# Shaping a nanobody against a phage head-tail connector

One small alanine sits on a helix crowded with acidic side chains, at the heart of the surface this nanobody was modelled against. The target was a phage gp6-like head-tail connector protein from Carnobacteriaceae.

Target sequence: MNTNDLIAELLPKVKRHLRITWEYQDDEVKDMVEEGMAYFESIAGPCDFEQGLALTLLKDYCRYYWNGSVSFFEENYRHMLLNLQITNAKKRVER

Starting nanobody: QVQLQESGGGLVQPGGSLRLSCSASGSTSNIFLMGWYRQALGKQRELVANIRKSGRAKYIDSVKGRFTISRDNAKNMVYLQMNSLKPEDTAVYFCNARAFPSGLGYQRLDYWGQGTQVTVSS

Computed backbone of the complex, before any changes:
């Protein structure tokens, strides 16, 4: 799945999480989603954003971002971010 | 560390065209946004256009319909096609890249090229 197809799949999930029911901000939401994906990949390497821990983190990151609180995200989610790093590192080693 | 190198600036008549290029080298994997800013003499640096890895692009109003930003992710290149140039487009144009650092630490890093002069004069 290419990046644009993945963003299109994630868009309604993130909008539901944020209680966004309008479409005129879809470009802003897409930008936020794509930036969030880049953030998590910089922390933990390649992620599966379609499900699991990475999806959960992405939705919560977007909620913080949308509400102007993103500077607190990493502090509040540090244990989950470490778990993401460990999980992804284990996947790389098991090959 | 990311290094950015611009090229393609020059002198052109009103109504002319130029194509700016920017190559990124170094630790480029964490770049999430690339773009062009410009600074005219005596003015503050302003955004012109930016583009994400997905190809999603944004422009300031004064260049919409005249400028097109594009990127080649495989070559780590970003381009700005500037058509219908006007004297008010005269400025030093800077390539910009934004990245996250690897690992924990919420920080957005900005990298800048040296700039390339664009002069639109009759």
């Amino acid at each position: 799945m290419n990046t644009n197809d993945l963003i299109a799949e994630l868009l309604p999930k993130v909008k539901r999480h944020l209680r966004i029911t309008w479409e005129y901000q879809d470009d802003e939401v897409k930008d936020m989603v794509e930036e969030g994906m880049a953030y998590f990949e910089s922390i933990a390497g390649p992620c599966d954003f379609e499900q699991g821990l990475a999806l959960t983190l992405l939705k919560d990151y977007c909620r913080y971002y949308w509400n102007g609180s993103v500077s607190f995200f990493e502090e509040n989610y540090r244990h989950m971010l470490l778990n993401l790093q460990i999980t992804n590192a284990k996947k790389r080693v098991e090959r | 560390q990311v290094q950015l190198q611009e090229s393609g600036g020059g002198l052109v008549q009103p109504g002319g065209s130029l194509r700016l290029s920017c190559s990124a080298s170094g630790s480029t994997s964490n770049i999430f946004l690339m773009g062009w800013y410009r600074q005219a003499l005596g003015k503050q640096r302003e955004l012109v256009a930016n583009i994400r890895k997905s190809g999603r692009a944004k422009y300031i109003d004064s260049v919409k319909g005249r400028f097109t930003i594009s990127r080649d992710n495989a070559k780590n290149m970003v381009y700005l096609q500037m058509n219908s140039l006007k004297p008010e487009d005269t400025a030093v144009y800077f390539c910009n890249a934004r990245a996250f650092p690897s690992g924990l630490g919420y920080q957005r890093l900005d990298y800048w090229g040296q700039g390339t002069q664009v002069t639109v004069s009759s």

Every structure and outcome here came from computation, and none from experiment. Residues are numbered sequentially along each chain, without an antibody numbering scheme.

That alanine, the target's A38, lay beneath the binder's F32 and F100. The binder's CDR2 faced the acidic D31, E34 and E35, while CDR3 reached across S42 toward Y61 and E74. A script chose the mutations, and each trial was compared with the best design so far, called the reference.

## Trial 1: F32L

The F32L variant was predicted to bind far less avidly than the reference. In CDR1, phenylalanine had rested against the target's E35 and A38. Leucine kept both and added E34, but the binder's R52 lost its salt bridge to E35, and R56 its hydrogen bond to the D27 backbone. A flat ring may have supported the neighbouring loop better than a branched chain.

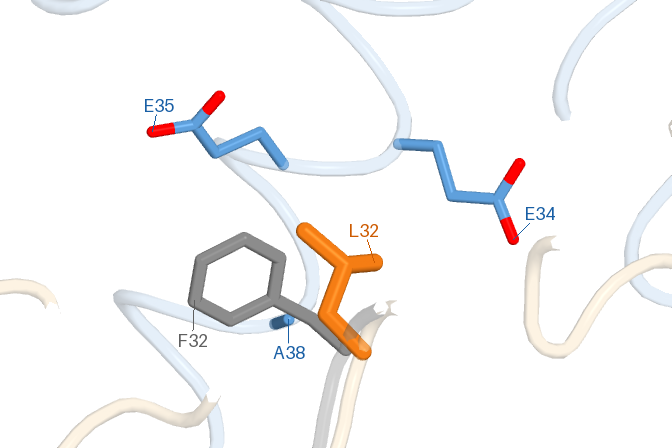
F32L beside the target's E34, E35 and A38, with the old side chain gray, the new one orange and target residues blue. Each close-up shows one of several predicted models, with close polar atoms joined by dashes; a bond that most other predictions lack is treated as absent in the text.

## Trial 2: F32Y/R52Y

In silico, F32Y/R52Y left affinity about the same. Tyrosine at 32 preserved the ring against the target's E35 and A38. Tyrosine at 52, in CDR2, still touched D31 and E34 but gave up arginine's salt bridges to D31 and E35. Several binder contacts with S42 also lapsed. The pair was tolerated, though one change could have offset the other.

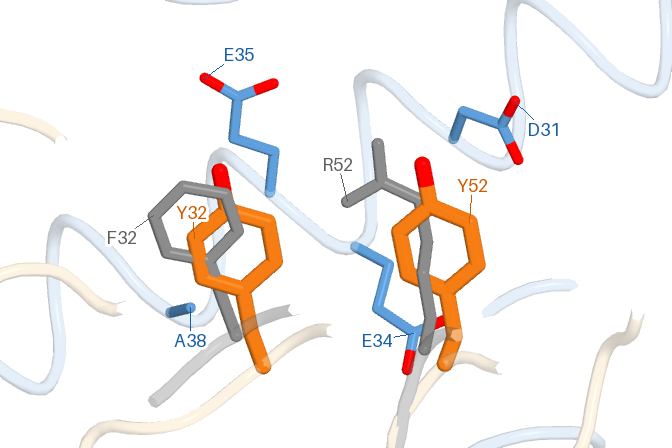
F32Y and R52Y with the target's D31, E34, E35 and A38.

## Trial 3: Y106K

Grafting Y106K onto the reference left its predicted grip essentially unchanged. This CDR3 tyrosine had nestled against the target's Y39, Y61 and V70, with its backbone hydrogen-bonded to E74. Lysine merely grazed E74, and the binder's N30 and P101 let go of S42. The contacts did not explain why so much loss cost so little.

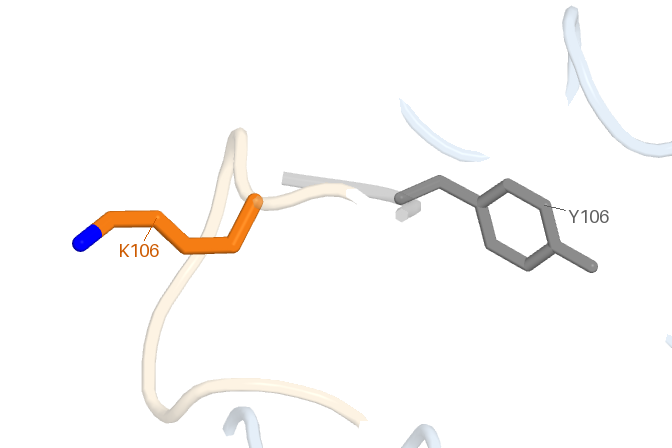
Y106K, with the old binder laid onto the new pose and no target residue near enough to draw.

## Trial 4: S102R

With S102R, the binder was expected to hold the target much like the reference. Serine and arginine alike only brushed the target's S42 from CDR3, so the added charge found no partner. The binder's N30 slipped off S42 without evident cost.

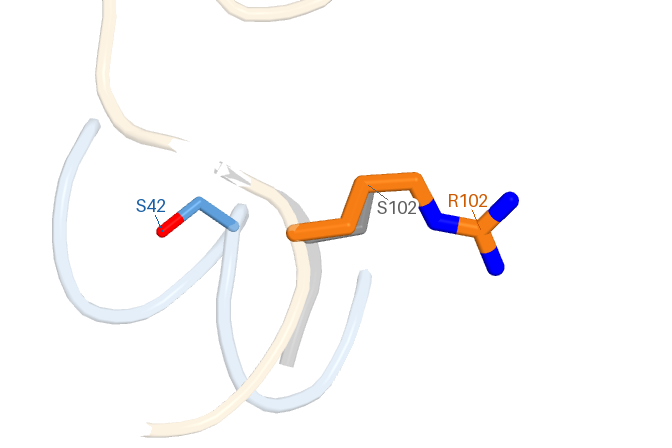
S102R next to the target's S42.

## Trial 5: R56K

The R56K variant was predicted to bind much more weakly than the reference. Lysine kept this CDR2 position's hydrogen bond to the target's D27 backbone and its salt bridge to D31, and even added a bridge to D27. However, it lost the packing against K30, and the binder's R52 parted from E35. Charge alone seemed insufficient, and arginine's broad, flat tip may have fitted better.

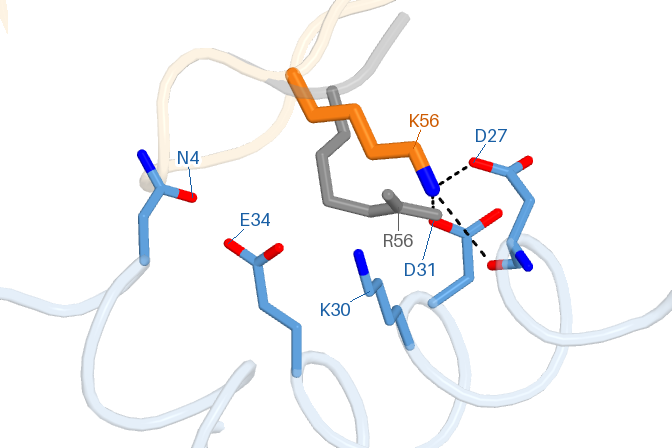
R56K among the target's N4, D27, K30, D31 and E34.

## Trial 6: N30I

In silico, N30I raised affinity. Asparagine in CDR1 had touched only the target's S42, whereas isoleucine covered A38 too, plausibly giving that methyl group a nonpolar partner. The backbone of the binder's K53 gained a hydrogen bond to E34, while R56 lost its bond to D27 and P101 its bond to S42. N30I became the reference.

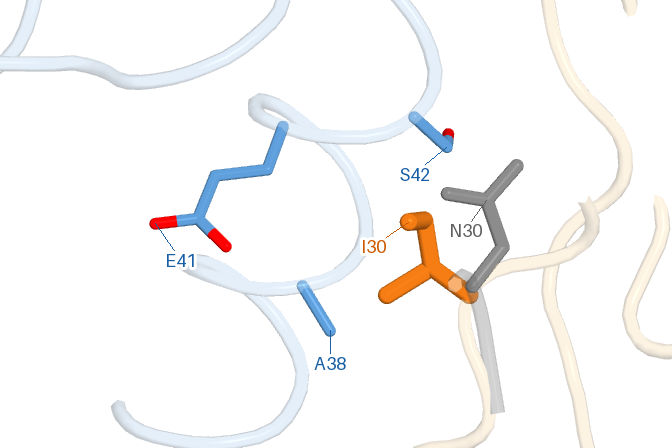
N30I with the target's A38, E41 and S42.

## Trial 7: K53T

Adding K53T left the modelled grip about where it was. Both lysine and threonine bonded to the target's E34 through the CDR2 backbone, which probably made the swap easy. The binder's F32 gained contact with A38, and R52 lost its bridge to E35.

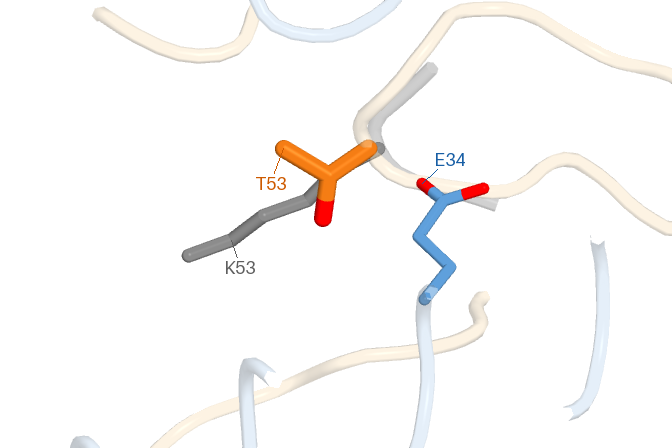
K53T beside the target's E34.

## Trial 8: I30P

I30P was predicted to make binding looser. Isoleucine had covered the target's A38 and S42, but proline only skimmed E41. Contacts gained by the binder's F32, P101 and R108 did not compensate, and R52 lost its bridge to E35. Proline's ring, tied back onto the backbone, probably lacked the reach.

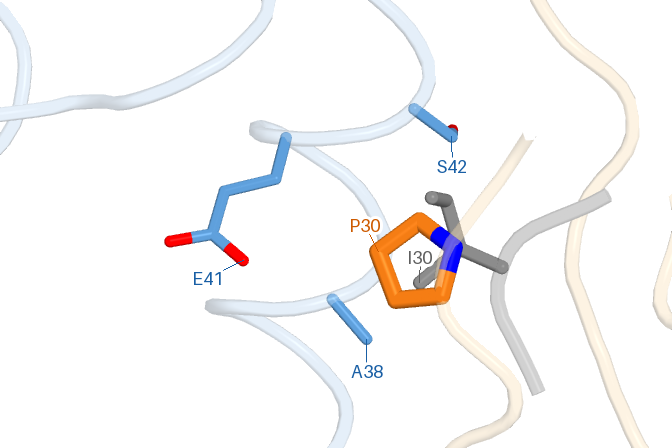
I30P near the target's A38, E41 and S42.

## Trial 9: I30L/L104R

The I30L/L104R variant was expected to bind less avidly than the reference. Leucine at 30 kept the target's S42 but missed A38. In CDR3, L104 had lain against I43, E74 and L81, where arginine found no lasting contact, and the binder's K53, G105 and Y106 lost hydrogen bonds. A charge may have suited that partly greasy patch poorly, but either mutation could have been responsible.

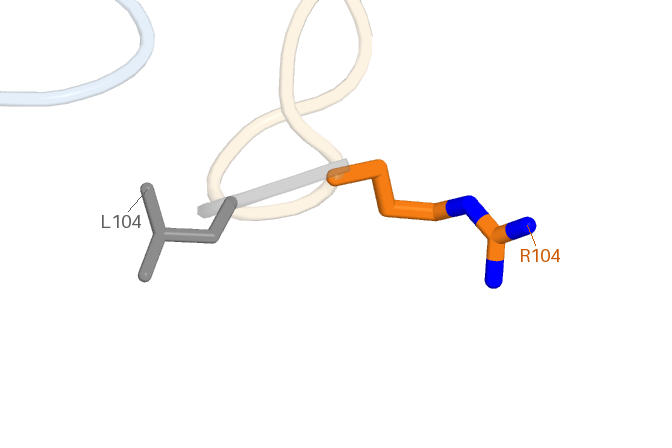
L104R, with the old binder superposed on the new pose and no target residue within drawing range.

## Trial 10: R56Q/Y106L

In silico, R56Q/Y106L lowered affinity sharply. In the reference, R56 formed salt bridges with the target's D31 and E34, while Y106 lay against Y39, Y61 and V70. The variant could not be placed reliably, so its contacts were unknown. The earlier lysine swaps made position 56 the likelier cause, without isolating it.

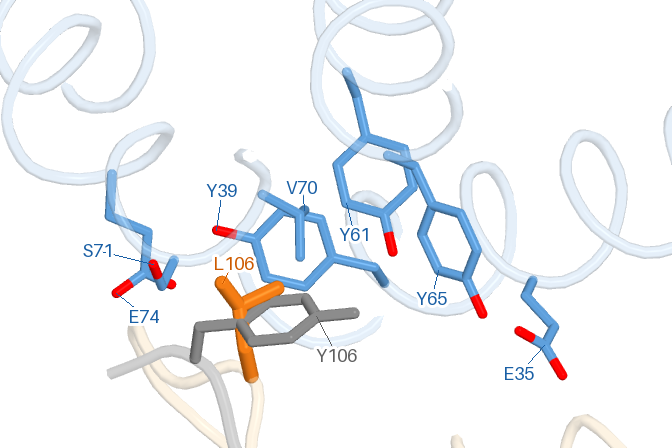
Y106L with the target's E35, Y39, Y61, Y65, V70, S71 and E74.

## Trial 11: F32N

Putting F32N into the reference greatly loosened its predicted grip. Asparagine touched the target's A38 in place of phenylalanine's contact with E35. The binder's I30 came away from both A38 and S42, and K53 lost its bond to E34, although S54 reached T3. As with leucine, removing the ring appeared to unsettle the neighbours.

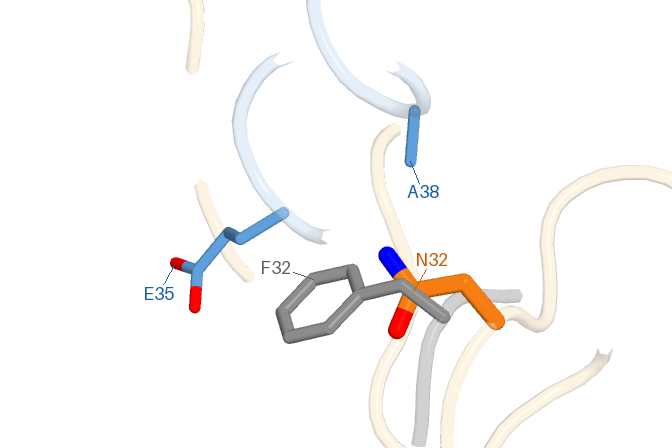
F32N facing the target's E35 and A38.

## Trial 12: I30W/G105S

With I30W/G105S, computed binding was far weaker. Tryptophan lay against the target's E41 and S42, leaving A38. Serine at 105 kept glycine's backbone bond to E74, but the binder's K53 and G103 lost theirs to E34 and S42. The bulky ring or a less flexible CDR3 could have been at fault.

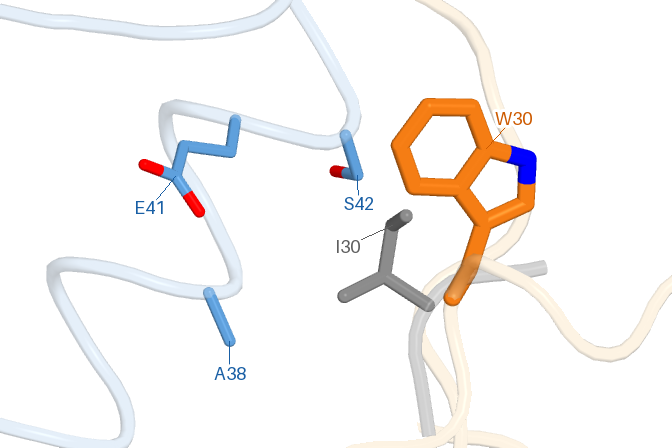
I30W beside the target's A38, E41 and S42.

## Trial 13: S54Y

The S54Y variant was predicted to bind less tightly than the reference. This CDR2 serine had hydrogen-bonded to the target's N4 and E34 through its backbone, and to E34 through its hydroxyl. Tyrosine traded those bonds for packing against T3, I7, E34 and M37. The binder's K53 and R56 found new salt bridges, but K53 lost its backbone bond to E34. The close polar fit seemed worth more than the extra surface.

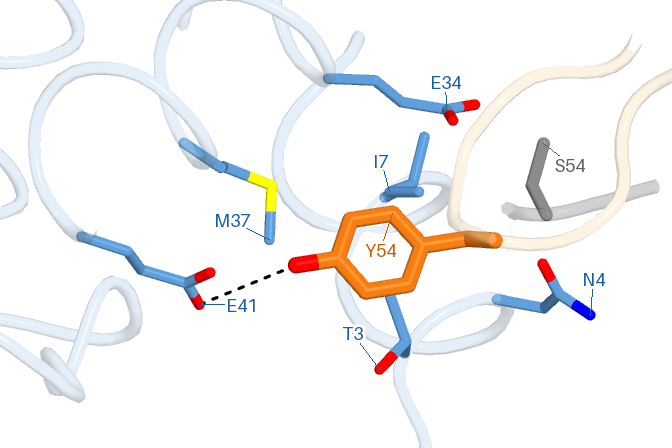
S54Y among the target's T3, N4, I7, E34, M37 and E41.

## Trial 14: F100P/G103L

In silico, F100P/G103L cut affinity substantially. Proline kept the target's A38 and Y39 but lost phenylalanine's contact with E35. Leucine at 103 made a backbone bond to E74, replacing glycine's bond to S42, while the binder's G105 lost E74 and I30 lost A38. This suggested a shifted CDR3, which either mutation might have caused.

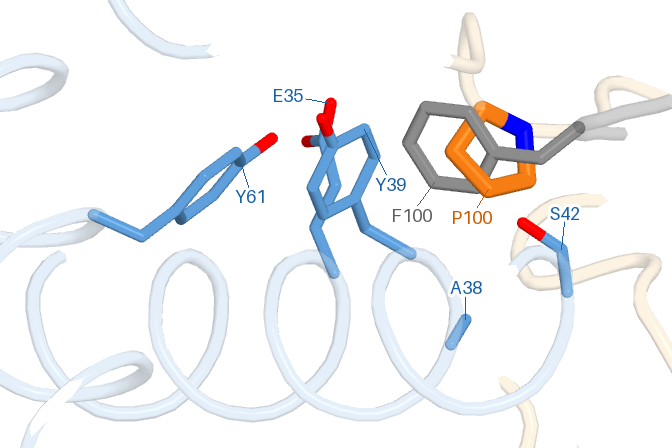
F100P with the target's E35, A38, Y39, S42 and Y61.

## Trial 15: F100Q

Grafting on F100Q weakened the predicted grip severely. Phenylalanine had spanned the target's E35, A38 and Y39, and with glutamine no dependable binding pose emerged. A flexible polar chain was presumably a poor substitute for a ring covering an alanine and a tyrosine.

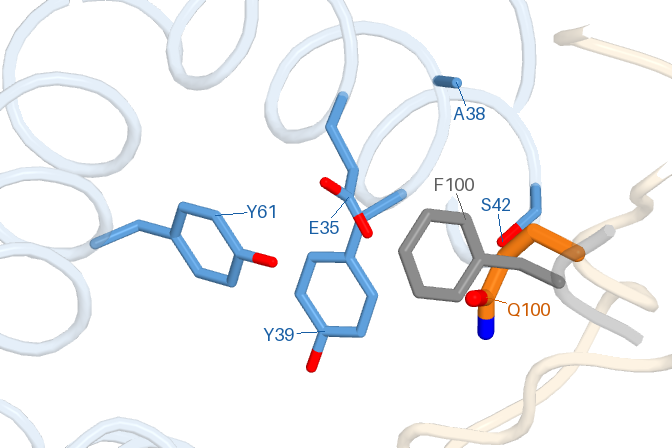
F100Q near the target's E35, A38, Y39, S42 and Y61.

## Trial 16: S29V/S102I

S29V/S102I was predicted to tighten binding. Position 29 in CDR1 made no persistent target contact before or after, and position 102 still only grazed the target's S42. The binder's S54 gained T3, while R52 lost its bridge to E35 and L104 left I43 and L81. These contacts did not account for the gain, and neither mutation could be credited alone. Both were carried into the new reference.

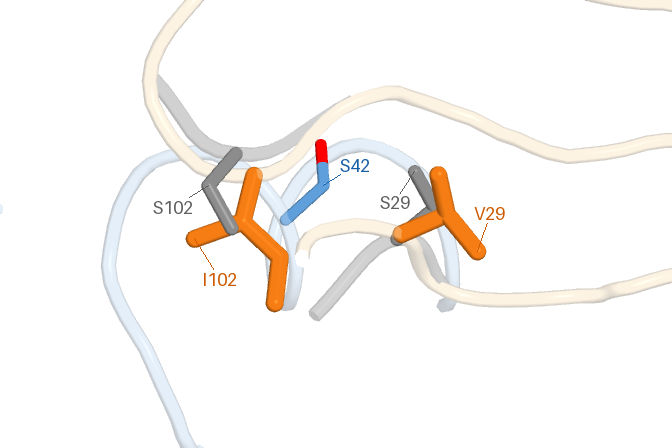
S29V and S102I, shown with the target's S42.

## Trial 17: K58H

The K58H variant was expected to bind about as well as the reference. Lysine in CDR2 had formed a salt bridge with the target's D31, and histidine made no stable contact. Meanwhile, the binder's L104 returned to I43 and L81, and G105 bonded to E74. The bridge was either dispensable or offset by those gains.

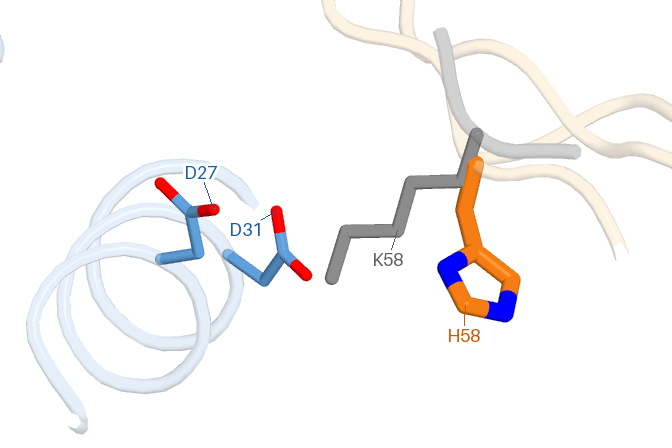
K58H near the target's D27 and D31.

## Trial 18: I30N/F32L

In silico, I30N/F32L reduced affinity by a wide margin. Asparagine replaced isoleucine's packing against the target's A38, E41 and S42 with hydrogen bonds to S42 and the A38 backbone. Leucine at 32 held E35 but lost A38. Renewed contacts from the binder's L104 and G105 did not rescue it. The result agreed with the earlier single mutations, which favored isoleucine at 30 and phenylalanine at 32.

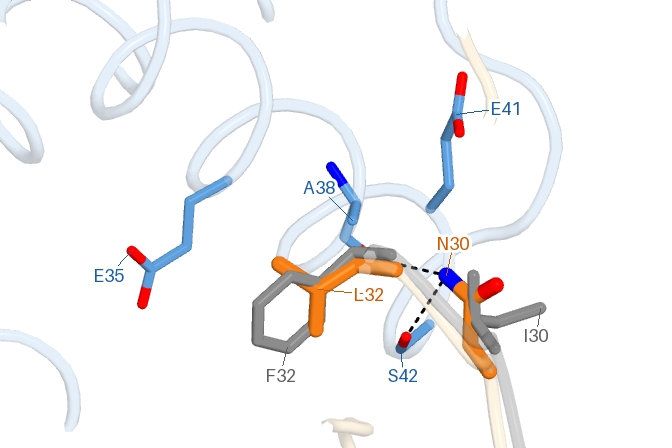
I30N and F32L with the target's E35, A38, E41 and S42.

## Trial 19: L104F

Introducing L104F strengthened the predicted grip. In this reference, leucine had no consistent hold on the target. Phenylalanine settled against I43, E74, R78, L81, L82 and Q85, while the binder's G105 gained a backbone bond to E74 and Y106 a hydrogen bond to Y61. The larger ring probably filled the patch and steadied CDR3. L104F was kept.

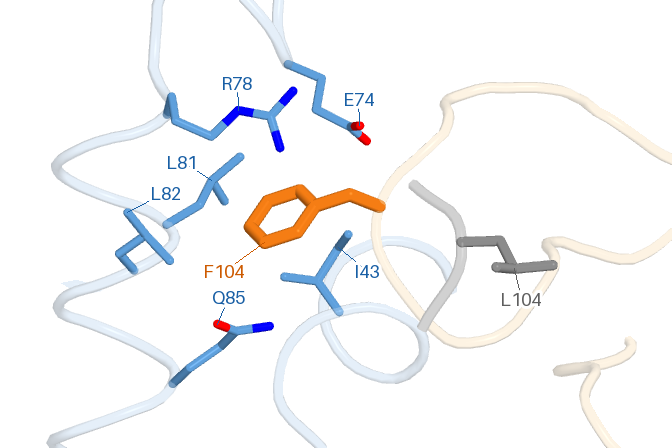
L104F among the target's I43, E74, R78, L81, L82 and Q85.

## What the target wanted

The best design carried S29V/N30I/S102I/L104F. It had a confidently modelled interface and was predicted to bind far better than the starting nanobody.

Final sequence: QVQLQESGGGLVQPGGSLRLSCSASGSTVIIFLMGWYRQALGKQRELVANIRKSGRAKYIDSVKGRFTISRDNAKNMVYLQMNSLKPEDTAVYFCNARAFPIGFGYQRLDYWGQGTQVTVSS

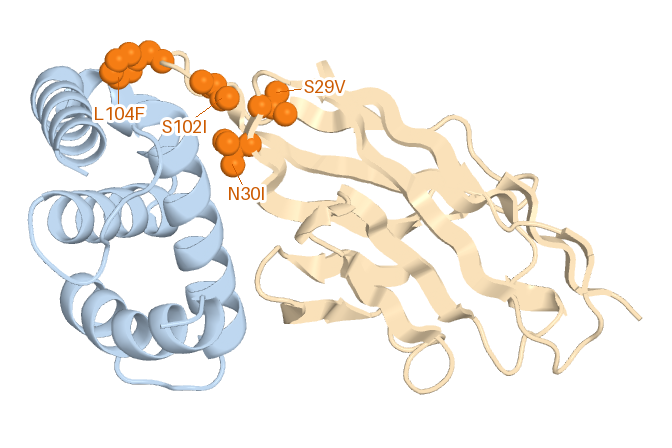
The final complex, with the target pale blue, the binder pale orange and the side chains changed from the start as orange spheres.

Around the target's A38, the predictions favored isoleucine at binder position 30, an aromatic ring at 32 and phenylalanine at 100. Phenylalanine at 104 suited the patch formed by I43, L81 and L82. The V29/I102 pair also helped, for reasons the contacts left unclear.

Along the target's acidic stretch, they favored arginine at 56, facing D31 and E34, and a small hydrogen-bonding serine at 54. Binder positions 53, 58, 102 and 106 each tolerated a substitution, so even the well-connected Y106 was not indispensable.

The predictions argued against removing the rings at 32 or 100, putting proline at 30 or a bulky residue at 54, and treating lysine as equivalent to arginine at 56. Changing the CDR3 glycines or charging position 104 also deserved caution, although those mutations were only tried alongside others.